Student: Which surface of the target does this binder cover? The target is a sulfurtransferase from *Thiogranum longum*, possibly just one domain of it, and the binder is a 73-residue miniprotein.
Target sequence: MGQQLRNVPRDESGLLCDPHDWTPELARELAREDGIEELSEEHWRLIESLRNYYAKYHVPPSSTRICHDTHLTAEATHHLFPNCLEAWRIAGLPDPGEEAKAYLSAE
Starting binder sequence: SDGGDLKEQIKEARKIKDRLFEGVKKGKYKSTEEFLDYFREEFKKIYPDIDDEDLEELAIIYARLVFIRLLNQ

Modelled complex:
């Protein structure tokens, strides 16, 4: 519910300060900020792909890697989220650095 | 687990990016491949079990991040 999001620290870009605060319920609340009322199975596959890759390497994956890992086309991924930075935010991942934010935003 | 300490790995990866950035500014690398070789060697020190496909993809990602920083100068 909306109280969860209000109580979780976020930086100036809206990214979670601590990725350990993330829950599936928080992801739904973050998604609603972007007008995504429900997270489909495809949304969850992409979110999980981002979180798994981050857990290993601490940077965003390429769109090619995301498509490979999720079995989604590039076109399908673009229909799921407004841009890759918002997917990162909804995945509850922390500030990846200014260059990575620019990379994610430039979809 | 805590064996790689997420915080410590992030710090070490950011140091590699900073060193790559400074090296490019100083003209250290004679070719793109020399830059990528340096990255591969340094990144494997942090992630010794990384598979080759991921390492190659990360080399490209880090090159893009360094280039973005250069453009922002």
């Amino acid at each position: 519910m909306g109280q969860q999001l209000r109580n979780v620290p976020r930086d100036e870009s809206g990214l979670l300060c601590d990725p350990h605060d993330w829950t599936p319920e928080l992801a739904r609340e973050l998604a609603r900020e972007d007008g995504i009322e429900e997270l489909s199975e495809e949304h969850w596959r992409l979110i999980e792909s981002l979180r798994n890759y981050y857990a290993k390497y601490h940077v965003p994956p390429s769109s090619t890697r995301i498509c490979h890992d999720t079995h989604l086309t590039a076109e399908a991924t673009h229909h799921l989220f407004p841009n890759c930075l918002e997917a990162w935010r909804i995945a509850g991942l922390p500030d990846p650095g200014e260059e990575a934010k620019a990379y994610l935003s430039a979809e | 687990s805590d064996g790689g300490d997420l915080k410590e790995q992030i710090k070490e990866a950011r140091k590699i990016k900073d060193r790559l950035f400074e090296g490019v500014k100083k003209g250290k690398y004679k070719s793109t491949e020399e830059f990528l070789d340096y990255f591969r060697e340094e990144f494997k020190k942090i992630y010794p079990d990384i598979d080759d496909e991921d390492l190659e993809e990360l080399a490209i990602i880090y090159a893009r991040l360094v280039f973005i920083r250069l453009l922002n100068q």

Tutor: It covers a patch built from two helical stretches and the loop between them. Target residues Tyr53, Tyr57 and Arg65 lie on helices, the loop runs from His58 to Ser62, and Glu99, Ala100 and Tyr103 form a further helical edge. The binder meets this patch mostly with its third helix, helped by its first helix and the loop before the third. Every structure and every change in binding we discuss is computed; none has been measured.

Student: Start with binder Glu57, on helix 3. It hydrogen-bonds to target Ser62, side chain and backbone, and forms a salt bridge with target Arg65. Would p.Glu57Tyr make the binder better?

Tutor: Probably, yes. The design is predicted to bind better than the start, so it becomes the current lead. The pose shifts, and binder Tyr57 now lies against target Tyr53, Pro60, Pro61 and Ser62, with a hydrogen bond to the backbone of Pro60. A large aromatic ring offers more packing surface than Glu, which may outweigh the lost salt bridge.

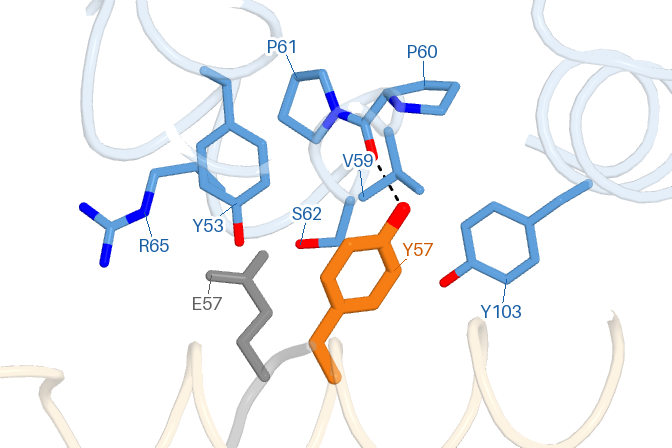
Close-up of p.Glu57Tyr, with the old side chain gray, the new one orange and target residues, including Tyr53, Pro60, Pro61, Ser62 and Arg65, in blue. Throughout, dashed lines are the polar contacts of just the one model drawn; the discussion ignores those that don't recur across predictions.

Student: In the current lead, binder Leu6 on helix 1 rests on target Pro19, and binder Asp51, in the loop before helix 3, pairs with target Arg65. Describe the change in predicted affinity resulting from p.Leu6Lys/p.Asp51Pro.

Tutor: Predicted affinity falls, so the current lead stays. The pose shifts again: Lys6 packs against target His58 and Pro51 against target Tyr57. Binder Tyr57 loses its packing on target Tyr53 and its hydrogen bond to the Pro60 backbone. One likely factor is charge, since proline cannot replace Asp51's salt bridge, but the two swaps came together and neither can be blamed alone.

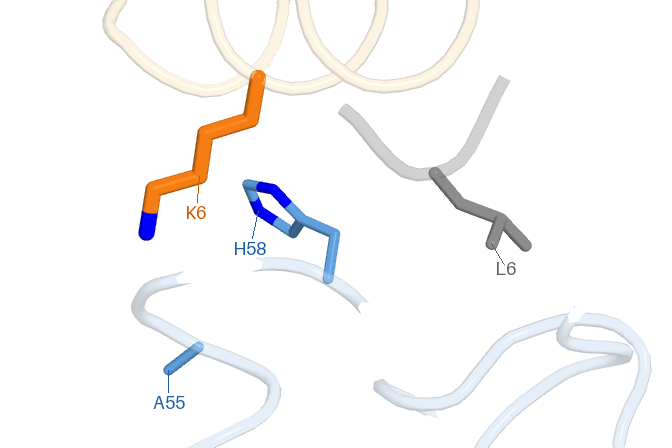
Close-up of p.Leu6Lys, with the old binder laid onto the new pose and target residues Ala55 and His58 drawn.

Student: Next, a swap in the loop ahead of helix 1 joins one on helix 3. Binder Asp5 only grazes target His20, while binder Tyr57 has the proline and Ser62 contacts you described. Say whether p.Asp5Gln/p.Tyr57Val hurts or helps the binder's binding to the target.

Tutor: It hurts, and by a large margin in the prediction; the current lead stays. The model no longer settles on a reliable placement, so there are no new contacts to interpret. Valine is smaller than tyrosine, has no ring and cannot hydrogen-bond through its side chain, which may be why the design suffers. Asp5 had little contact to lose, though the pairing leaves its share open.

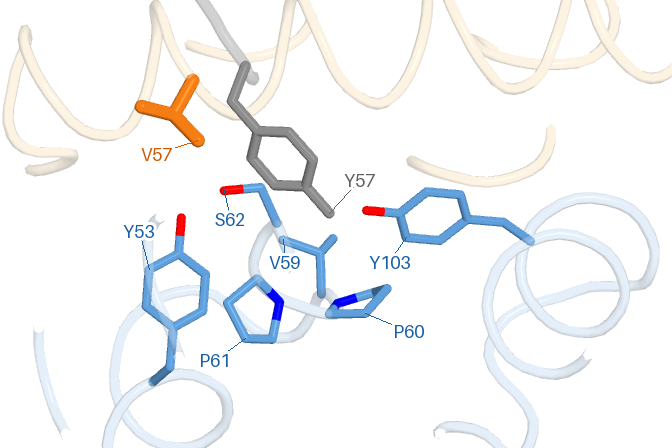
Close-up of p.Tyr57Val, with target residues Tyr53, Val59, Pro60, Pro61, Ser62 and Tyr103 drawn.

Student: Here binder Leu6, still on target Pro19, changes along with binder Tyr62 on helix 3. Tyr62 packs against target Val59 and hydrogen-bonds to the backbone of target Tyr57. Tell me whether p.Leu6Lys/p.Tyr62Ile affects how the binder binds the target.

Tutor: It seems to: binding is predicted to weaken, and the current lead stays. In a shifted pose, Lys6 has no lasting contact with the target and Ile62 only grazes Val59. Binder Arg14 gains a hydrogen bond to target His58, but binder Ile61 comes away from target Tyr103. Isoleucine has no polar group to replace tyrosine's hydrogen bond, a plausible part of the loss, though Lys6 may contribute too.

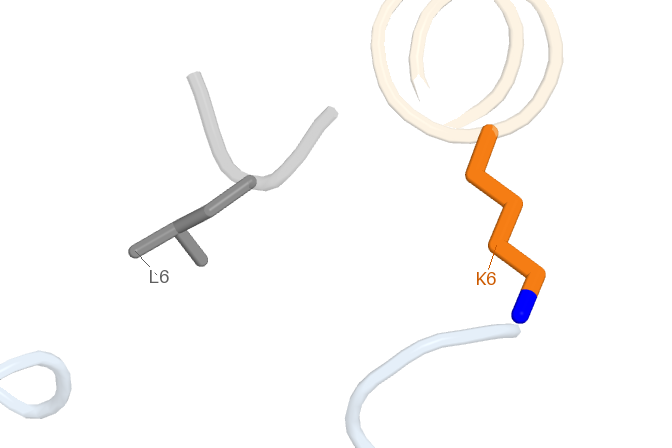
Close-up of p.Leu6Lys, with the old binder laid onto the new pose and no target residue near enough to be drawn.

Student: Now two neighbors on helix 3. Binder Leu58 packs on target Tyr57, and binder Tyr62 keeps its contacts with Val59 and the Tyr57 backbone. Would p.Leu58Glu/p.Tyr62Ser make the binder better?

Tutor: Probably not; it is predicted to be far worse, so the current lead stays. The predicted complex is too uncertain to give trustworthy new contacts. The pair replaces a greasy side chain with a charged one and a large ring with a small polar group, so lost nonpolar packing is a reasonable suspicion. Which swap matters more can't be told from this design.

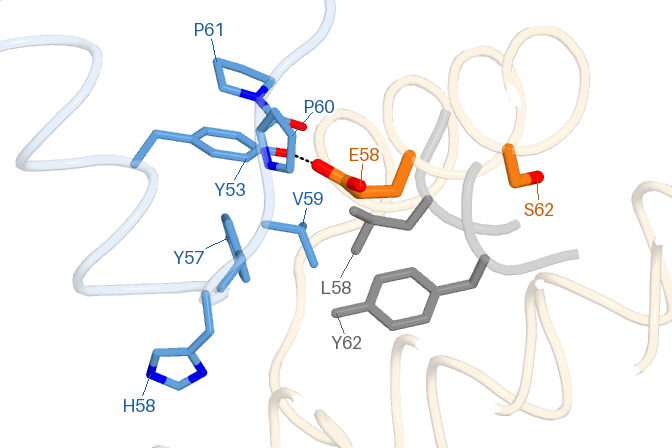
Close-up of p.Leu58Glu/p.Tyr62Ser, with target residues including Tyr53, Tyr57, Val59 and Pro61 drawn.

Student: The same two positions can take aromatic residues instead, starting from the same contacts. Describe the change in predicted affinity resulting from p.Leu58Trp/p.Tyr62Phe.

Tutor: Predicted affinity falls steeply, and the current lead stays. Again no dependable arrangement emerges, so the new side chains can't be assigned partners. Both are nonpolar, so adding charge isn't the problem here. Tryptophan is much bulkier than leucine and may not fit, while phenylalanine gives up tyrosine's hydroxyl; either could contribute.

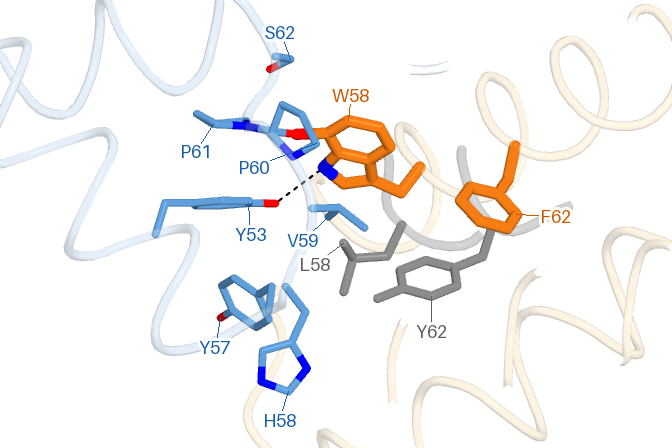
Close-up of p.Leu58Trp/p.Tyr62Phe, with target residues including Tyr53, Tyr57, Val59, Pro60 and Pro61 drawn.

Student: Binder Asp2, in the leading loop, has no lasting contact. Binder Ile61, on helix 3, packs on target Val59 and Tyr103. Say whether p.Asp2Arg/p.Ile61Leu hurts or helps the binder's binding to the target.

Tutor: It hurts, according to the prediction, and the current lead stays. Arg2 merely brushes target His20, while Leu61 keeps Val59 but loses Tyr103. Leucine and isoleucine are equally greasy and the same size, so those properties don't explain the drop, and the contacts alone don't settle it.

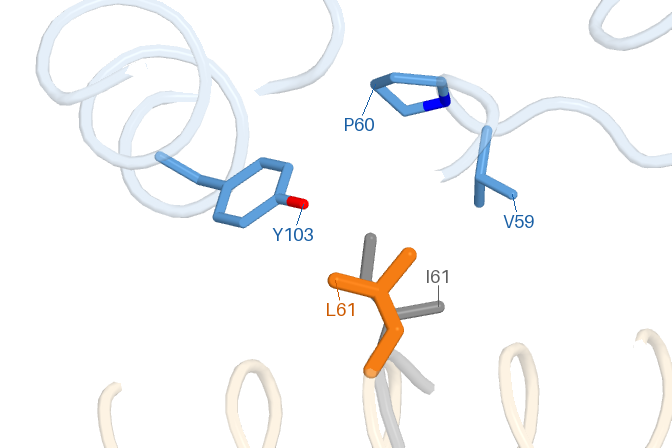
Close-up of p.Ile61Leu, with target residues Val59, Pro60 and Tyr103 drawn.

Student: Back to binder Leu6, on target Pro19, and binder Tyr57, which packs on Tyr53, Pro60, Pro61 and Ser62 and bonds to the Pro60 backbone. Tell me whether p.Leu6Tyr/p.Tyr57Phe affects how the binder binds the target.

Tutor: It seems to: binding is predicted to weaken greatly, and the current lead stays. The model can't place this version with confidence. Phenylalanine keeps the ring but drops the hydroxyl, so polarity at 57 may matter as well as packing. Tyr6 is also bulkier than leucine, and its effect isn't separated.

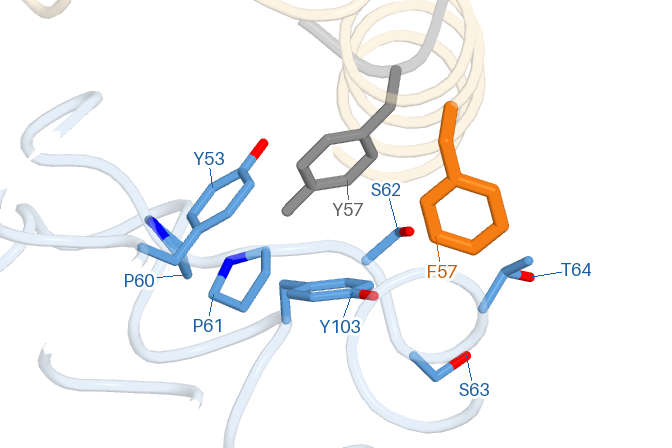
Close-up of p.Tyr57Phe, with target residues including Tyr53, Pro60, Pro61, Ser62 and Tyr103 drawn.

Student: Those two positions can also both turn acidic, from the same starting contacts. Would p.Leu6Glu/p.Tyr57Asp make the binder better?

Tutor: Probably, yes; it is predicted to be better and becomes the current lead. The pose shifts. Glu6 packs on and hydrogen-bonds to target His58. Asp57 hydrogen-bonds to target Tyr53 and to Ser62, side chain and backbone, and also packs on Arg65. Asp57 gives up the proline contacts, so they aren't indispensable. A small, negative, polar side chain probably suits Ser62 and positively charged Arg65, but credit belongs to the pair.

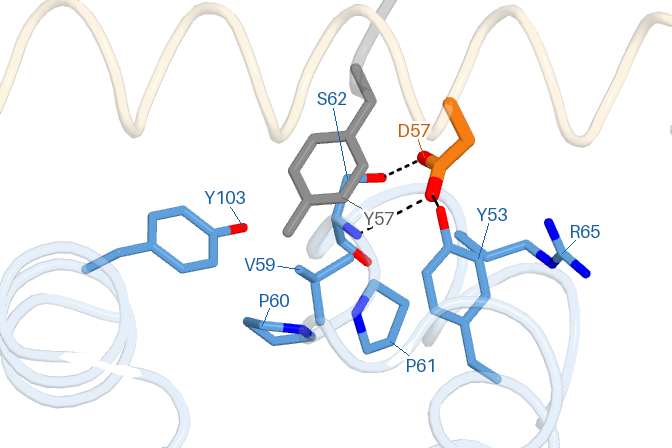
Close-up of p.Tyr57Asp, with target residues including Tyr53, Pro60, Pro61, Ser62 and Arg65 drawn.

Student: Binder Tyr47, in the loop before helix 3, packs on target Tyr57. Binder Asp54, on helix 3, forms salt bridges with target Lys56 and Arg65 and hydrogen-bonds to Tyr57. Describe the change in predicted affinity resulting from p.Tyr47Leu/p.Asp54Ile.

Tutor: Predicted affinity falls, and the current lead stays. Leu47 still packs on Tyr57, and Ile54 packs on Tyr57 and Arg65. Binder Glu53 and Asp57 both pick up salt bridges with Arg65, but Asp57 loses its contacts with Tyr53, and Glu6 its hydrogen bond to His58. Uncharged isoleucine cannot pair with Lys56 or Arg65, the likelier source of trouble, though Leu47 isn't cleared.

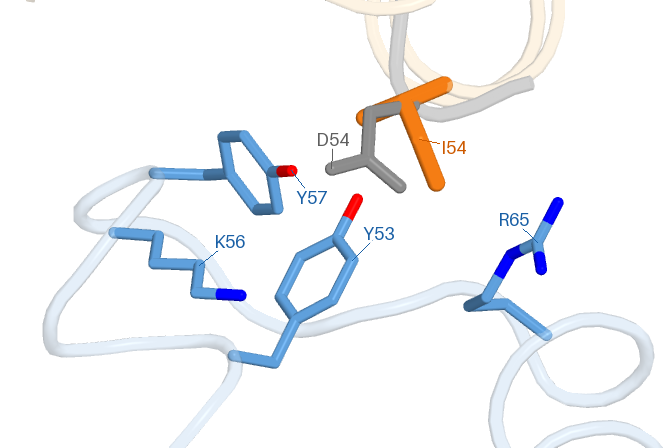
Close-up of p.Asp54Ile, with target residues Tyr53, Lys56, Tyr57 and Arg65 drawn.

Student: Binder Glu6 now packs on and hydrogen-bonds to target His58, and binder Leu58 packs on target Tyr53 and Tyr57. Say whether p.Glu6Leu/p.Leu58Trp hurts or helps the binder's binding to the target.

Tutor: It hurts, with a large predicted loss, and the current lead stays. No believable set of new contacts comes out of the model. Tryptophan's bulk at 58 is again a fair suspect, but leucine at 6 also removes a polar partner for His58, so the cause remains shared.

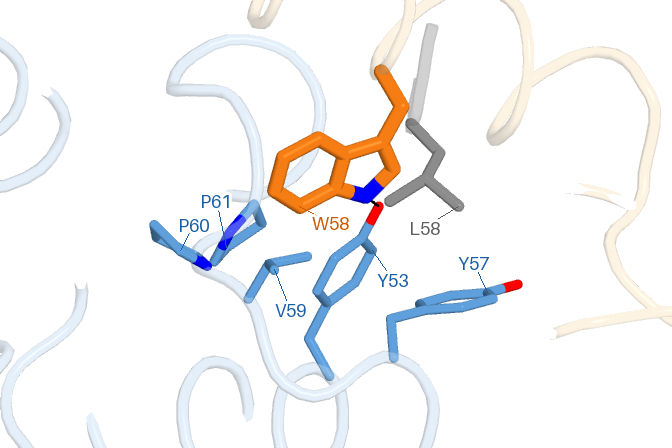
Close-up of p.Leu58Trp, with target residues Tyr53, Tyr57, Val59, Pro60 and Pro61 drawn.

Student: Binder Glu53, on helix 3, has no lasting contact. Binder Ile61 packs on target Val59, Pro60, Pro61, Ser62 and Tyr103. Tell me whether p.Glu53Met/p.Ile61Val affects how the binder binds the target.

Tutor: It seems to: binding is predicted to improve, and this becomes the current lead. Met53 gains packing on target His68. Val61 keeps Val59, Pro61 and Ser62 but leaves Pro60 and Tyr103, so touching Tyr103 from position 61 isn't essential. Elsewhere, Glu6 stops packing on His58 and binder Arg69 loses its salt bridge with target Glu99. Met53's new nonpolar contact may help, but the two swaps aren't separated.

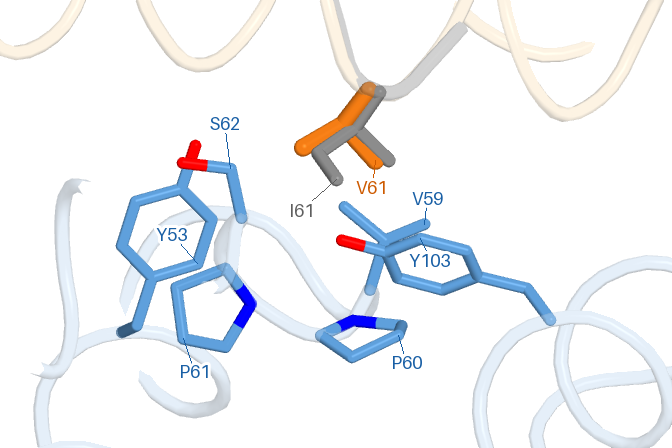
Close-up of p.Ile61Val, with target residues including Val59, Pro60, Pro61, Ser62 and Tyr103 drawn.

Student: Two helix 1 residues, binder Glu12 and Arg14, have no lasting contact with the target. Would p.Glu12Ala/p.Arg14Lys make the binder better?

Tutor: Probably not; it is predicted to be about unchanged, so the current lead stays. Ala12 and Lys14 don't reach the target either, although Arg69 regains its salt bridge with Glu99. With no direct contacts at stake, a flat prediction is unsurprising.

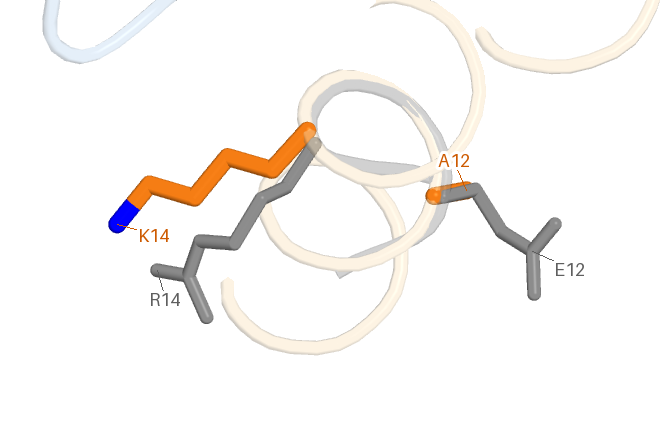
Close-up of p.Glu12Ala/p.Arg14Lys, with no target residue near enough to be drawn.

Student: What about binder Leu58 on its own? It packs on target Tyr53 and Tyr57, and its backbone hydrogen-bonds to Tyr53. Describe the change in predicted affinity resulting from p.Leu58Glu.

Tutor: Predicted affinity falls sharply, and the current lead stays. This time the swap stands alone, so the loss belongs to it. Glu58 still packs on both tyrosines and hydrogen-bonds to Tyr53, but Val61 loses Val59 and Pro61, and Tyr62 loses Val59. Putting a charge where a nonpolar side chain sat probably costs more than the new hydrogen bond returns.

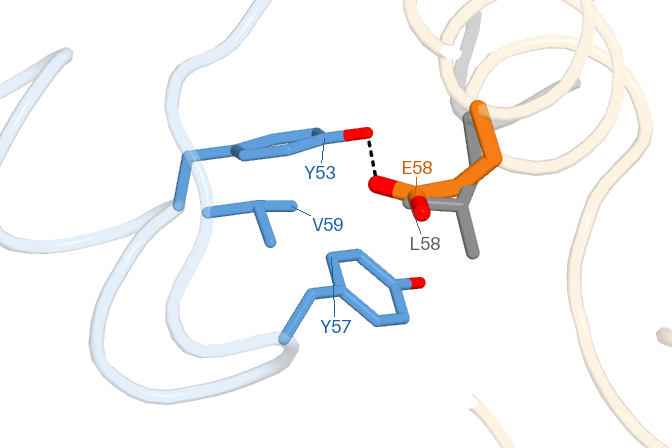
Close-up of p.Leu58Glu, with target residues Tyr53, Tyr57 and Val59 drawn.

Student: Binder Lys17, on helix 1, just grazes target Glu99, while binder Ile68, on helix 3, packs on Glu99 and Tyr103. Say whether p.Lys17His/p.Ile68Phe hurts or helps the binder's binding to the target.

Tutor: It hurts, by prediction, and the current lead stays. His17 has no lasting contact. Phe68 actually touches more, namely Glu99, Ala102, Tyr103 and Ala106, while the Leu58 backbone loses its hydrogen bond to Tyr53. Extra contacts from a bigger ring evidently don't guarantee better predicted binding, and the contacts don't explain the drop.

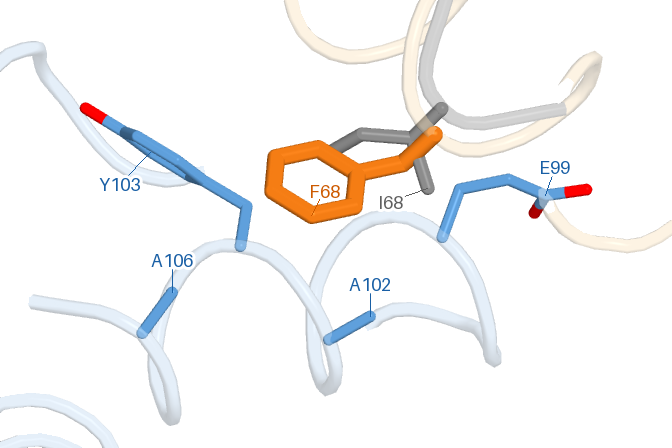
Close-up of p.Ile68Phe, with target residues Glu99, Ala102, Tyr103 and Ala106 drawn.

Student: Then take binder Lys17 alone, with its light touch on Glu99. Tell me whether p.Lys17Tyr affects how the binder binds the target.

Tutor: It doesn't appear to; predicted binding is about the same, and the current lead stays. Tyr17 grazes Glu99 just as lightly. The Leu58 backbone hydrogen bond disappears here too, so losing it need not be costly. Position 17 seems tolerant, at least of tyrosine, perhaps because so little contact is involved.

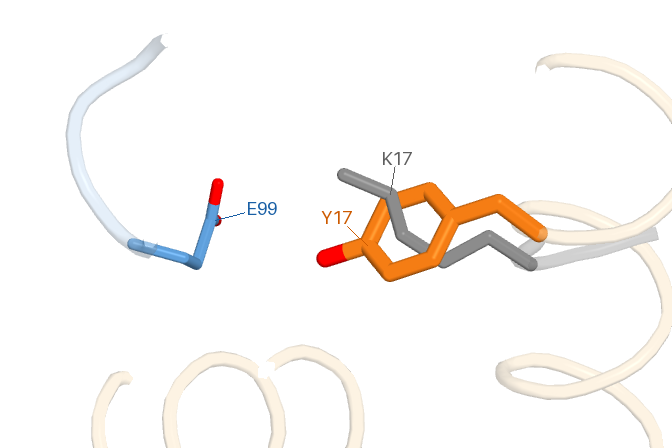
Close-up of p.Lys17Tyr, with target residue Glu99 drawn.

Student: Binder Gly23, on helix 1, has no lasting contact. Binder Arg64, on helix 3, packs on target Tyr103 and forms a salt bridge with target Glu107. Would p.Gly23Ala/p.Arg64Glu make the binder better?

Tutor: Probably, yes; it is predicted to be better and becomes the current lead. Ala23 still doesn't meet the target, and Glu64 keeps Tyr103 but loses the salt bridge, as expected when a positive charge turns negative. Nothing in these contacts explains the gain, and the two swaps can't be told apart.

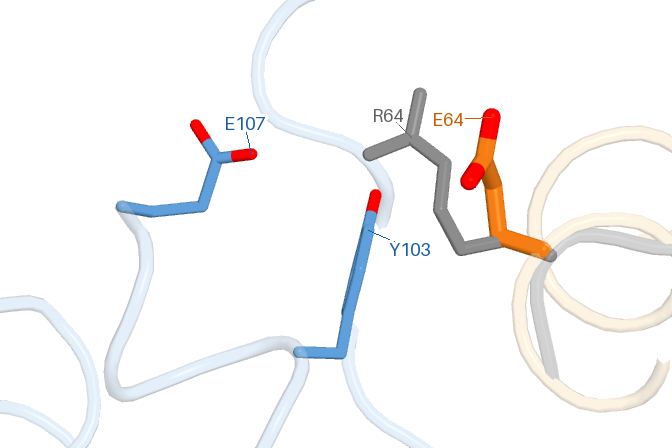
Close-up of p.Arg64Glu, with target residues Tyr103 and Glu107 drawn.

Student: Binder Ile60, on helix 3, barely reaches target Ser62. Describe the change in predicted affinity resulting from p.Ile60Leu.

Tutor: Predicted affinity holds about steady, and the current lead stays. Leu60 reaches Ser62 just as faintly. The two side chains match in size and polarity, so little change is reasonable.

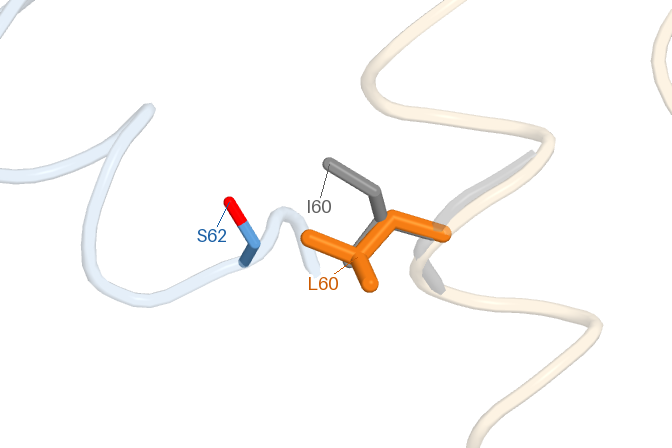
Close-up of p.Ile60Leu, with target residue Ser62 drawn.

Student: So which design finishes best, and how does it differ from the start?

Tutor: The one carrying p.Leu6Glu, p.Gly23Ala, p.Glu53Met, p.Glu57Asp, p.Ile61Val and p.Arg64Glu. It is predicted to bind far better than the start.
Final binder sequence: SDGGDEKEQIKEARKIKDRLFEAVKKGKYKSTEEFLDYFREEFKKIYPDIDDMDLEDLAIVYAELVFIRLLNQ

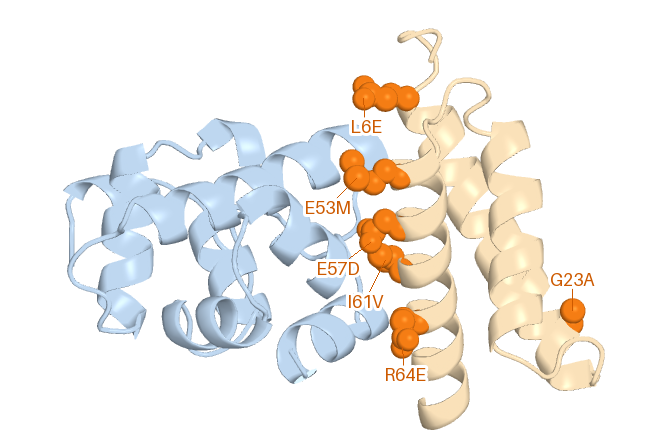
The whole final complex, with the target pale blue, the binder pale orange and the side chains that differ from the start shown as orange spheres.

Student: What does this target want from a binder, then?

Tutor: The predictions favor a third helix that matches each part of the patch. Position 58 gives the clearest lesson: keep leucine against target Tyr53 and Tyr57. Glutamate is predicted to fail there even alone, and tryptophan does so in both pairings tried. At 57, favor a side chain that can hydrogen-bond near Ser62; tyrosine is predicted to beat glutamate, aspartate does well alongside Glu6, and valine and phenylalanine sit in designs predicted to be much weaker. Keep an acid at 54 for Lys56 and Arg65, and a tyrosine at 62 against Val59, though both rest on paired swaps.

A compact nonpolar residue suits 61, with valine in a better design and leucine in a worse one, and methionine at 53 can reach His68. At 68, isoleucine looks safer than phenylalanine. Glutamate at 6 is in the best design, but its contact with His58 doesn't persist there, so hold that lesson loosely, along with glutamate at 64. Positions 12, 14, 17 and 60 tolerate the milder swaps tried. Above all, avoid putting charge or excess bulk in the nonpolar center, and don't assume that more contacts mean better predicted binding.